Scientist: The site on this DUF4258 domain-containing protein from the Microgenomates group mixes greasy leucines with lysines, an arginine, histidines and tyrosines. How does a minibinder cover the nonpolar parts without leaving polar groups stranded?

The target sequence is: MIKKNMKAIYTNHAEKKLNLLKLSKIKVNKKIIEKIISNPLHKDTVSDYPKIIASGILDKNHIIRIVYKIENDIITVITCYPAQKGRYFI

The starting 89-residue binder is: NLEKEMIKLYNQMITQMAKIMAKYGLNDSNILEQFFRIYDEVDEVEEEEEEEEKKGNKKKKKKRMKKLKKIQKKLIKMLKMIIKKIKNQ

Folding the sequences together gives this model.
Amino acid sequence: MIKKNMKAIYTNHAEKKLNLLKLSKIKVNKKIIEKIISNPLHKDTVSDYPKIIASGILDKNHIIRIVYKIENDIITVITCYPAQKGRYFI
Amino acid sequence: NLEKEMIKLYNQMITQMAKIMAKYGLNDSNILEQFFRIYDEVDEVEEEEEEEEKKGNKKKKKKRMKKLKKIQKKLIKMLKMIIKKIKNQ
Repeated sequence: MIKKNMKAIYTNHAEKKLNLLKLSKIKVNKKIIEKIISNPLHKDTVSDYPKIIASGILDKNHIIRIVYKIENDIITVITCYPAQKGRYFI
Repeated sequence: NLEKEMIKLYNQMITQMAKIMAKYGLNDSNILEQFFRIYDEVDEVEEEEEEEEKKGNKKKKKKRMKKLKKIQKKLIKMLKMIIKKIKNQ
């Protein structure tokens, strides 16, 4: 599972998504992404198997969903997107 | 080639739309979610086109062109939403 100092890498797609989020004045960076992956508010291991979807809170009005996979103890962040609280885990 | 030019144009439109949305503070979760979904669709088509070009065939080009036409409609709808929200400020 996600433990200790697992290394995270980001696809080109995920990098571009992070840059667009920052342009939209949403406070997000790789530290925040990796913190949410480590301790998500909700974790979906079924819907997009073998990809895992971790959900966490960004601010009062936004959650972020992070799509990643784990191979050989390496986390690959595939994409992320903001969403309204309550849409994906209630 | 038309497919590549459409992909290039759509990526340019996405970039400009993001800048406009940031300038006018359009960052509610609904508009952002729709915007990033369009972004993902364009990026998927671009990746499929690049992969097929490496193989030297164009078997799936007709399918990708259909996807690009659907993306076009979504881009137009998104632009109209952005304009309406700015006018209502």

Colleague: We can compare candidates, each made from the best design so far and judged against it. Every structure and binding outcome here is a computer prediction, not a measurement.

Scientist: Take E33Q. The binder's E33, in helix 2, forms a salt bridge with target R87. Does the edit tighten or loosen the modelled complex?

Colleague: It loosens it. Q33 cannot be placed reliably, but losing the charge that pairs with R87 is a plausible cause.

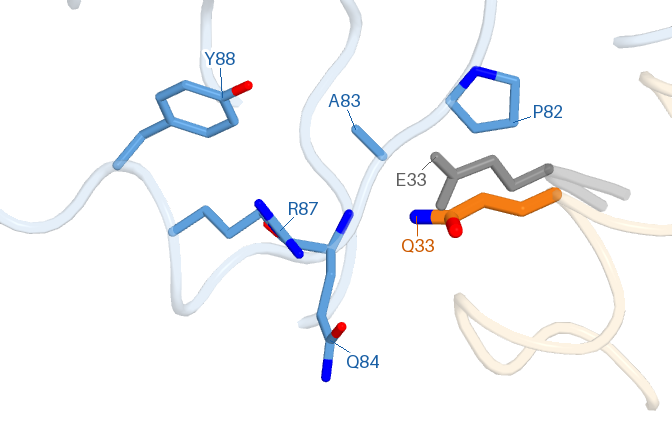
E33Q is shown near target R87 and Y88, with the old side chain gray, the new one orange and target residues blue. Dashes in these pictures mark polar contacts in a single prediction; the text goes by what most predictions agree on, which may be fewer bonds.

Scientist: Binder F35 rests against target L20. Is F35Y predicted to bind worse than the starting design?

Colleague: No, they're comparable, so F35 stays. Tyrosine also lies against L20, suggesting that either ring serves.

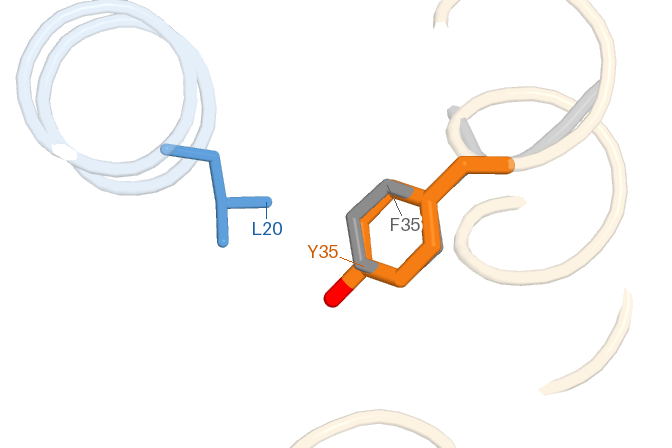
F35Y is shown beside target L20.

Scientist: Binder S29, early in helix 2, touches target Q84. Is S29A a predicted gain, loss or neutral?

Colleague: A large gain, and it is carried forward. A29 meets target A83 and Q84, while binder N30 and R37 gain hydrogen bonds to target Q84 and Y81, respectively. A small nonpolar side chain may let the helix settle better.

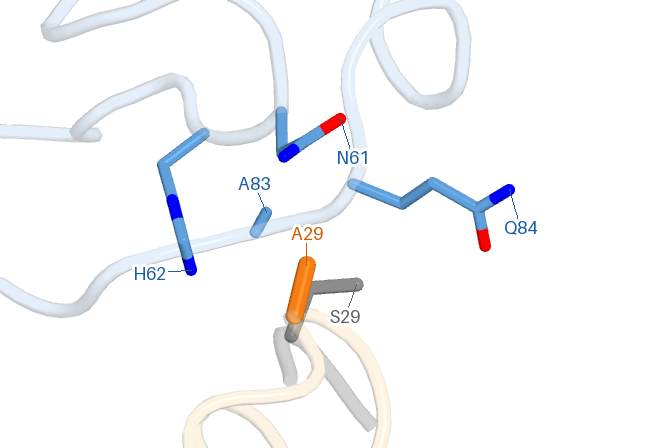
S29A is shown with target H62, A83 and Q84.

Scientist: Consider K19Y, Y39D and D40Q together. Binder K19 grazes target L23, Y39 lies against target K17 and L20, and D40 bonds with target K17 and T79. Is this candidate worth synthesizing for tighter binding?

Colleague: No, it is predicted to bind worse. Y19 contacts L23 and D39 forms salt bridges with target K16 and K17, but position 39 leaves L20 and Q40 loses the aspartate's bonds. Those losses may outweigh the gains, though no single edit can be blamed.

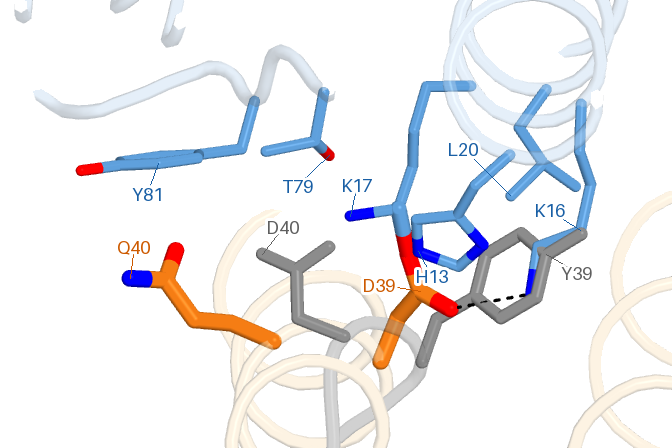
Y39D and D40Q are shown with target K16, K17, L20 and T79.

Scientist: N27, in the binder's loop, has a backbone hydrogen bond to target H62. Does N27Y tighten or loosen the modelled complex?

Colleague: It loosens it greatly. The tyrosine's placement is uncertain, so the contacts offer no explanation.

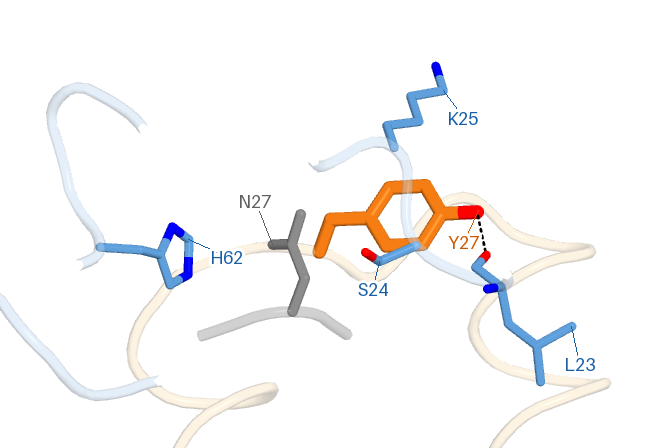
N27Y is shown near target S24, K25 and H62.

Scientist: Binder F36 sits among target K17, L20, L21 and P82. Is F36G expected to bind worse than the best design so far?

Colleague: Yes, far worse. No dependable structure emerges for G36, but removing the ring probably empties a central hydrophobic contact.

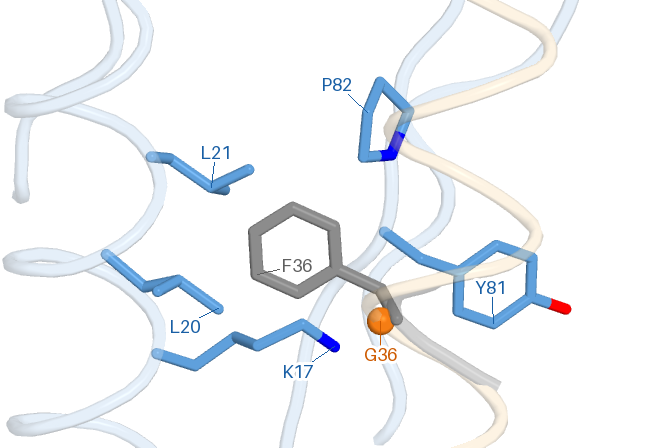
F36G is shown with target K17, L20, L21 and P82.

Scientist: Binder L32, in helix 2, touches target P82. How would you label L32Q: gain, loss or neutral?

Colleague: A predicted gain, and it is kept. Q32 retains the P82 contact and adds a hydrogen bond to target H62. Its methylenes seem to suit the proline while its amide satisfies the histidine.

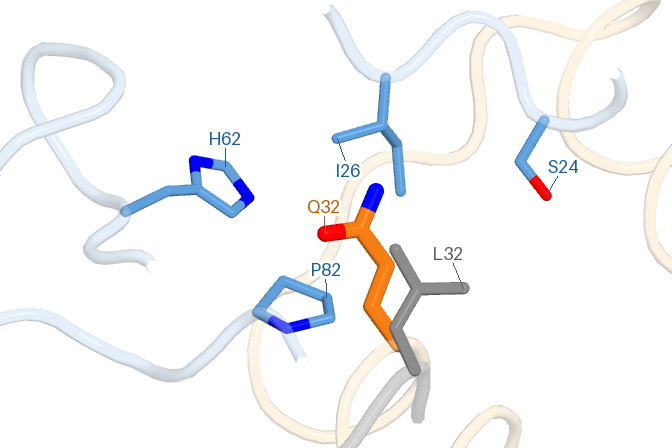
L32Q is shown with target I26, H62 and P82.

Scientist: Binder Y39 now lies against target H13, K16, K17 and L20. Would Y39H be worth making?

Colleague: Likely so: predicted binding is far better, and this becomes the best design so far. H39 still meets K16, K17 and L20 and hydrogen-bonds to K17, while binder E46 gains a salt bridge to K16. The smaller polar ring may fit better between the lysines.

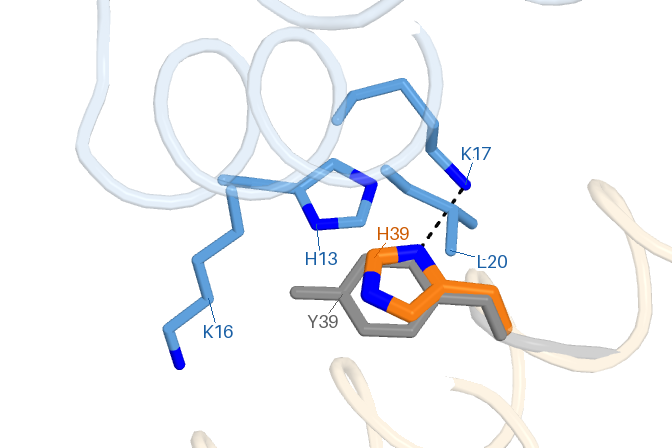
Y39H is shown with target H13, K16, K17 and L20.

Scientist: Y10, in the binder's helix 1, makes no lasting target contact. Does Y10F tighten or loosen the complex?

Colleague: Neither; modelled binding is about the same, and Y10 stays. F10 is also away from the interface, which probably explains it.

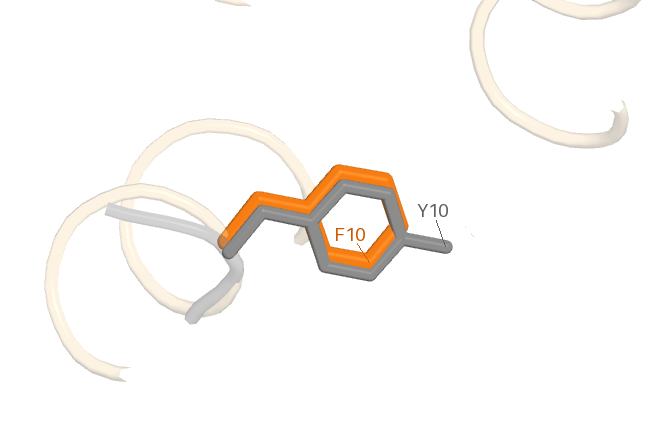
Y10F is shown with no target residue close enough to draw.

Scientist: Now combine A22G, N27Y and E49V. Binder A22 touches target S24 and K25, N27 has its backbone bond to target H62, and E49 has no regular partner. Is this candidate predicted to bind worse?

Colleague: Yes, worse. Y27 keeps the backbone bond and adds a hydrogen bond to target D59, G22 only skims the target, and V49 stays clear. Binder F35, F36 and R37 each lose a contact, which may matter, but the edits' effects cannot be separated.

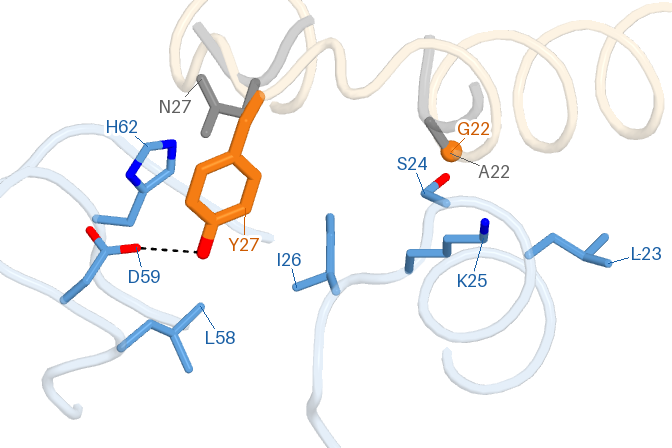
N27Y and A22G are shown with target S24, K25, D59 and H62.

Scientist: Binder A29 nestles against target H62 and Q84. Is A29N a gain, a loss or neutral?

Colleague: A large predicted loss. N29 hydrogen-bonds to target H62 and the N61 backbone, but binder Q32 and R37 lose their bonds to target H62 and Y81. Since alanine also beats serine, this spot appears to prefer something small and nonpolar.

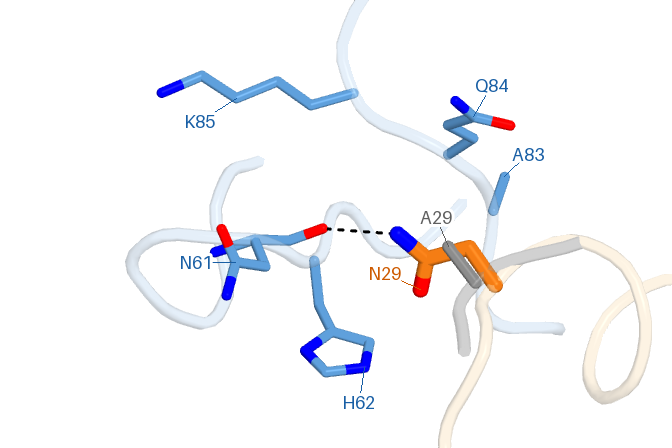
A29N is shown with target N61, H62 and Q84.

Scientist: Binder F36 now contacts target K17, L20, L21, I26, Y81 and P82. Is F36T worth synthesizing?

Colleague: No, it is expected to bind far worse. Of those partners, T36 keeps only K17 and P82. Like glycine, threonine is probably too small to span the patch.

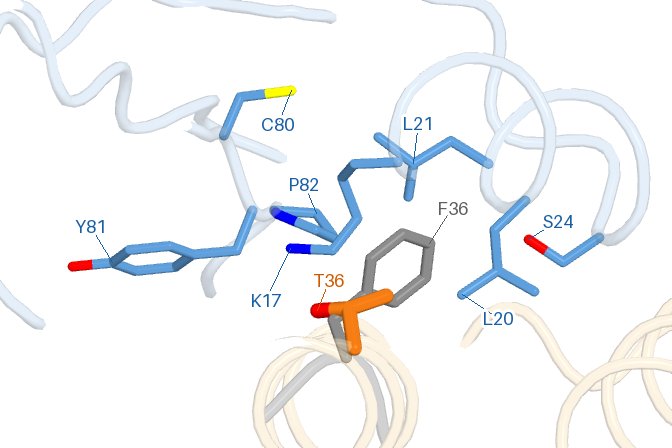
F36T is shown with target K17, L20, L21 and P82.

Scientist: Binder E47, further along helix 2, just brushes target H13. Does E47A make the modelled complex tighter or looser?

Colleague: Neither, so E47 remains. A47 has no persistent contact, suggesting that this edge contributes little.

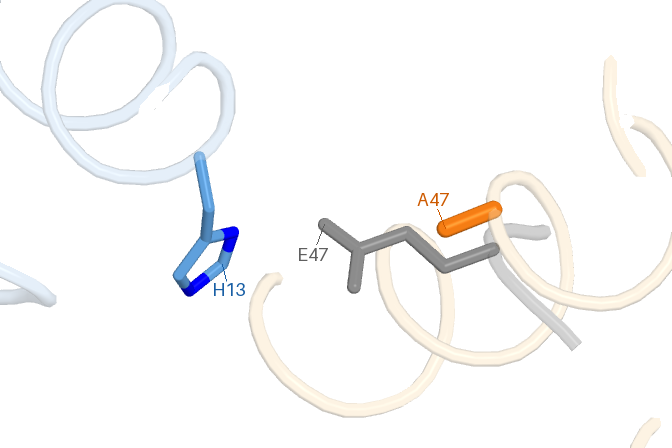
E47A is shown near target H13.

Scientist: What about M21I, A22G and N27K? Binder M21 has no stable contact, A22 meets target S24 and K25, and N27 bonds to target H62. Is predicted binding worse?

Colleague: No, it's better, and all three are carried forward. I21 reaches S24, G22 makes only glancing contact, and K27 keeps the backbone bond. Binder A18 also gains a backbone hydrogen bond to S24. Helix 1 may sit more snugly, though the credit belongs to the set.

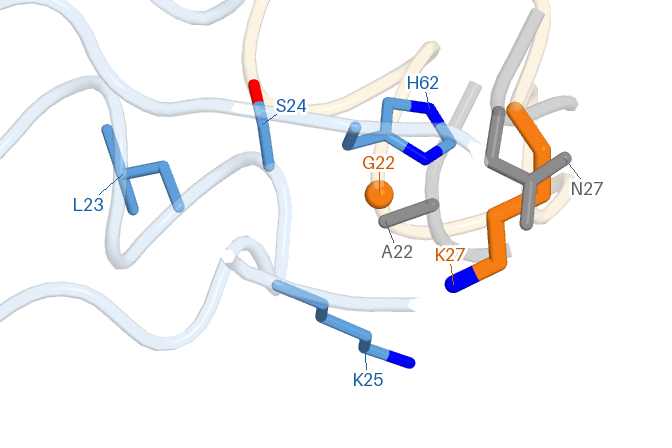
A22G and N27K are shown with target L23, S24, K25 and H62.

Scientist: Binder D40 has a salt bridge to target K17 and hydrogen bonds to target H13 and T79. Gain, loss or neutral for D40F?

Colleague: A large loss in the prediction. F40 merely grazes K17. As with glutamine in the earlier combination, a neutral side chain seems unable to sustain that polar network.

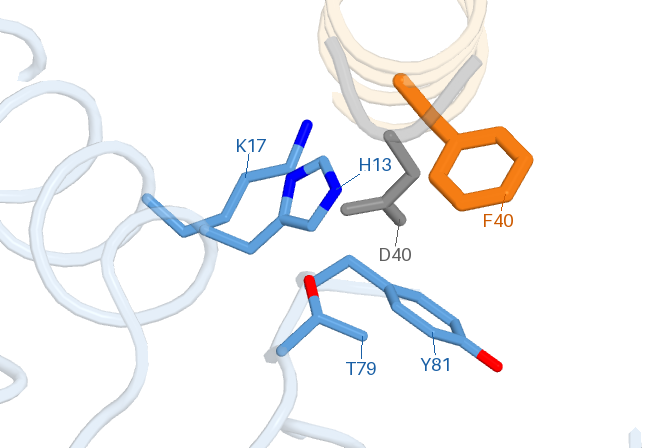
D40F is shown with target H13, K17 and T79.

Scientist: Binder K27 holds the loop's backbone bond to target H62. Is K27Y worth making for tighter binding?

Colleague: No, computed binding is far worse. Y27 retains that bond, but binder A18 and I21 lose their contacts with target S24, and binder Q32 loses its bond to H62. The bulky ring may displace neighbouring parts of the interface.

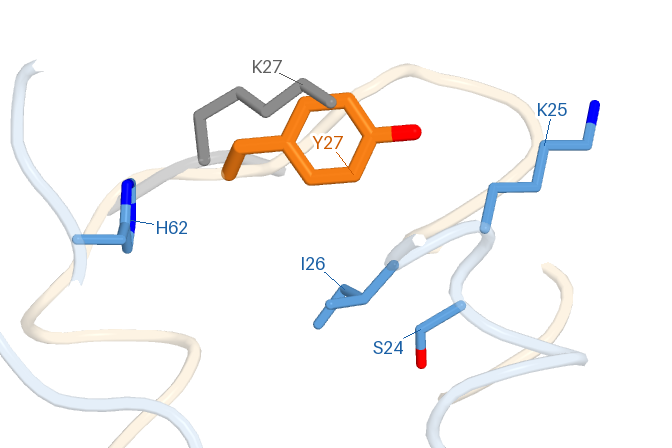
K27Y is shown with target S24, I26 and H62.

Scientist: Binder K23, in helix 1, lightly touches target K25. Does K23E tighten or loosen the complex?

Colleague: Neither; predicted binding is comparable, so K23 stays. E23 forms no lasting contact, so an opposite charge nearby does not guarantee a salt bridge.

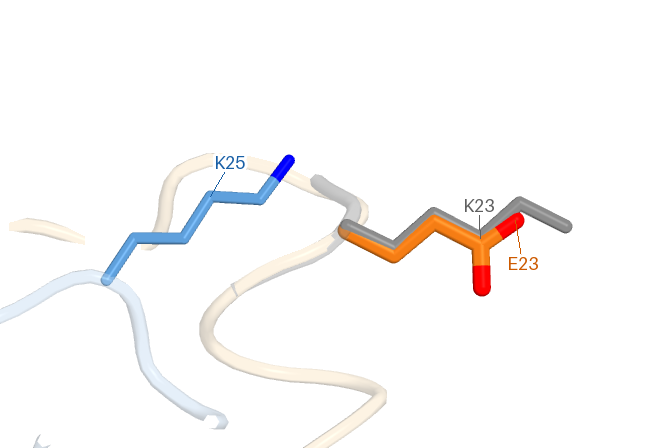
K23E is shown near target K25.

Scientist: Which design comes out best overall?

Colleague: The one carrying M21I, A22G, N27K, S29A, L32Q and Y39H. It is predicted to bind far better than the start, with a confidently modelled interface.

Its sequence is: NLEKEMIKLYNQMITQMAKIIGKYGLKDANIQEQFFRIHDEVDEVEEEEEEEEKKGNKKKKKKRMKKLKKIQKKLIKMLKMIIKKIKNQ

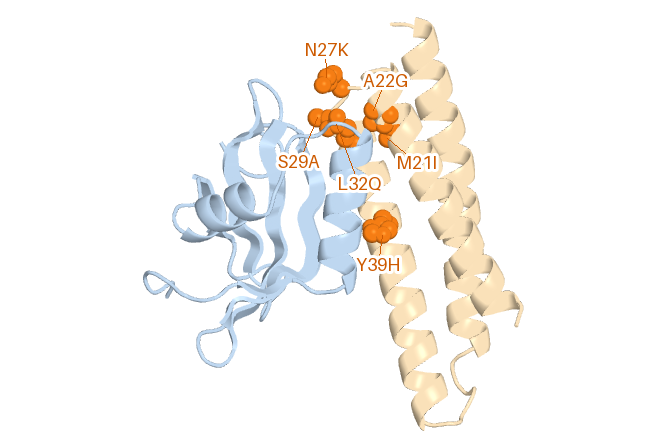
The whole final complex is shown with the target pale blue, the binder pale orange and side chains that differ from the start as orange spheres.

Scientist: So what does this target want from a binder?

Colleague: The predictions favor an interface carried mainly by helix 2, with a large hydrophobic ring, F36, against target L20, L21, I26 and P82. Acids flank it: binder E33 pairs with target R87, and binder D40 engages target H13, K17 and T79. They also favor a small nonpolar alanine at binder position 29, a glutamine at 32 that reaches target H62, and histidine over tyrosine at 39. In helix 1 and the loop, binder I21, G22 and K27 are favored as a group, with backbone bonds from this region to target S24 and H62.

They argue against shrinking binder position 36, neutralizing 33 or 40, or placing asparagine at 29 or tyrosine at 27. Peripheral edits change little, and a new hydrogen bond can be a poor trade when established contacts are lost.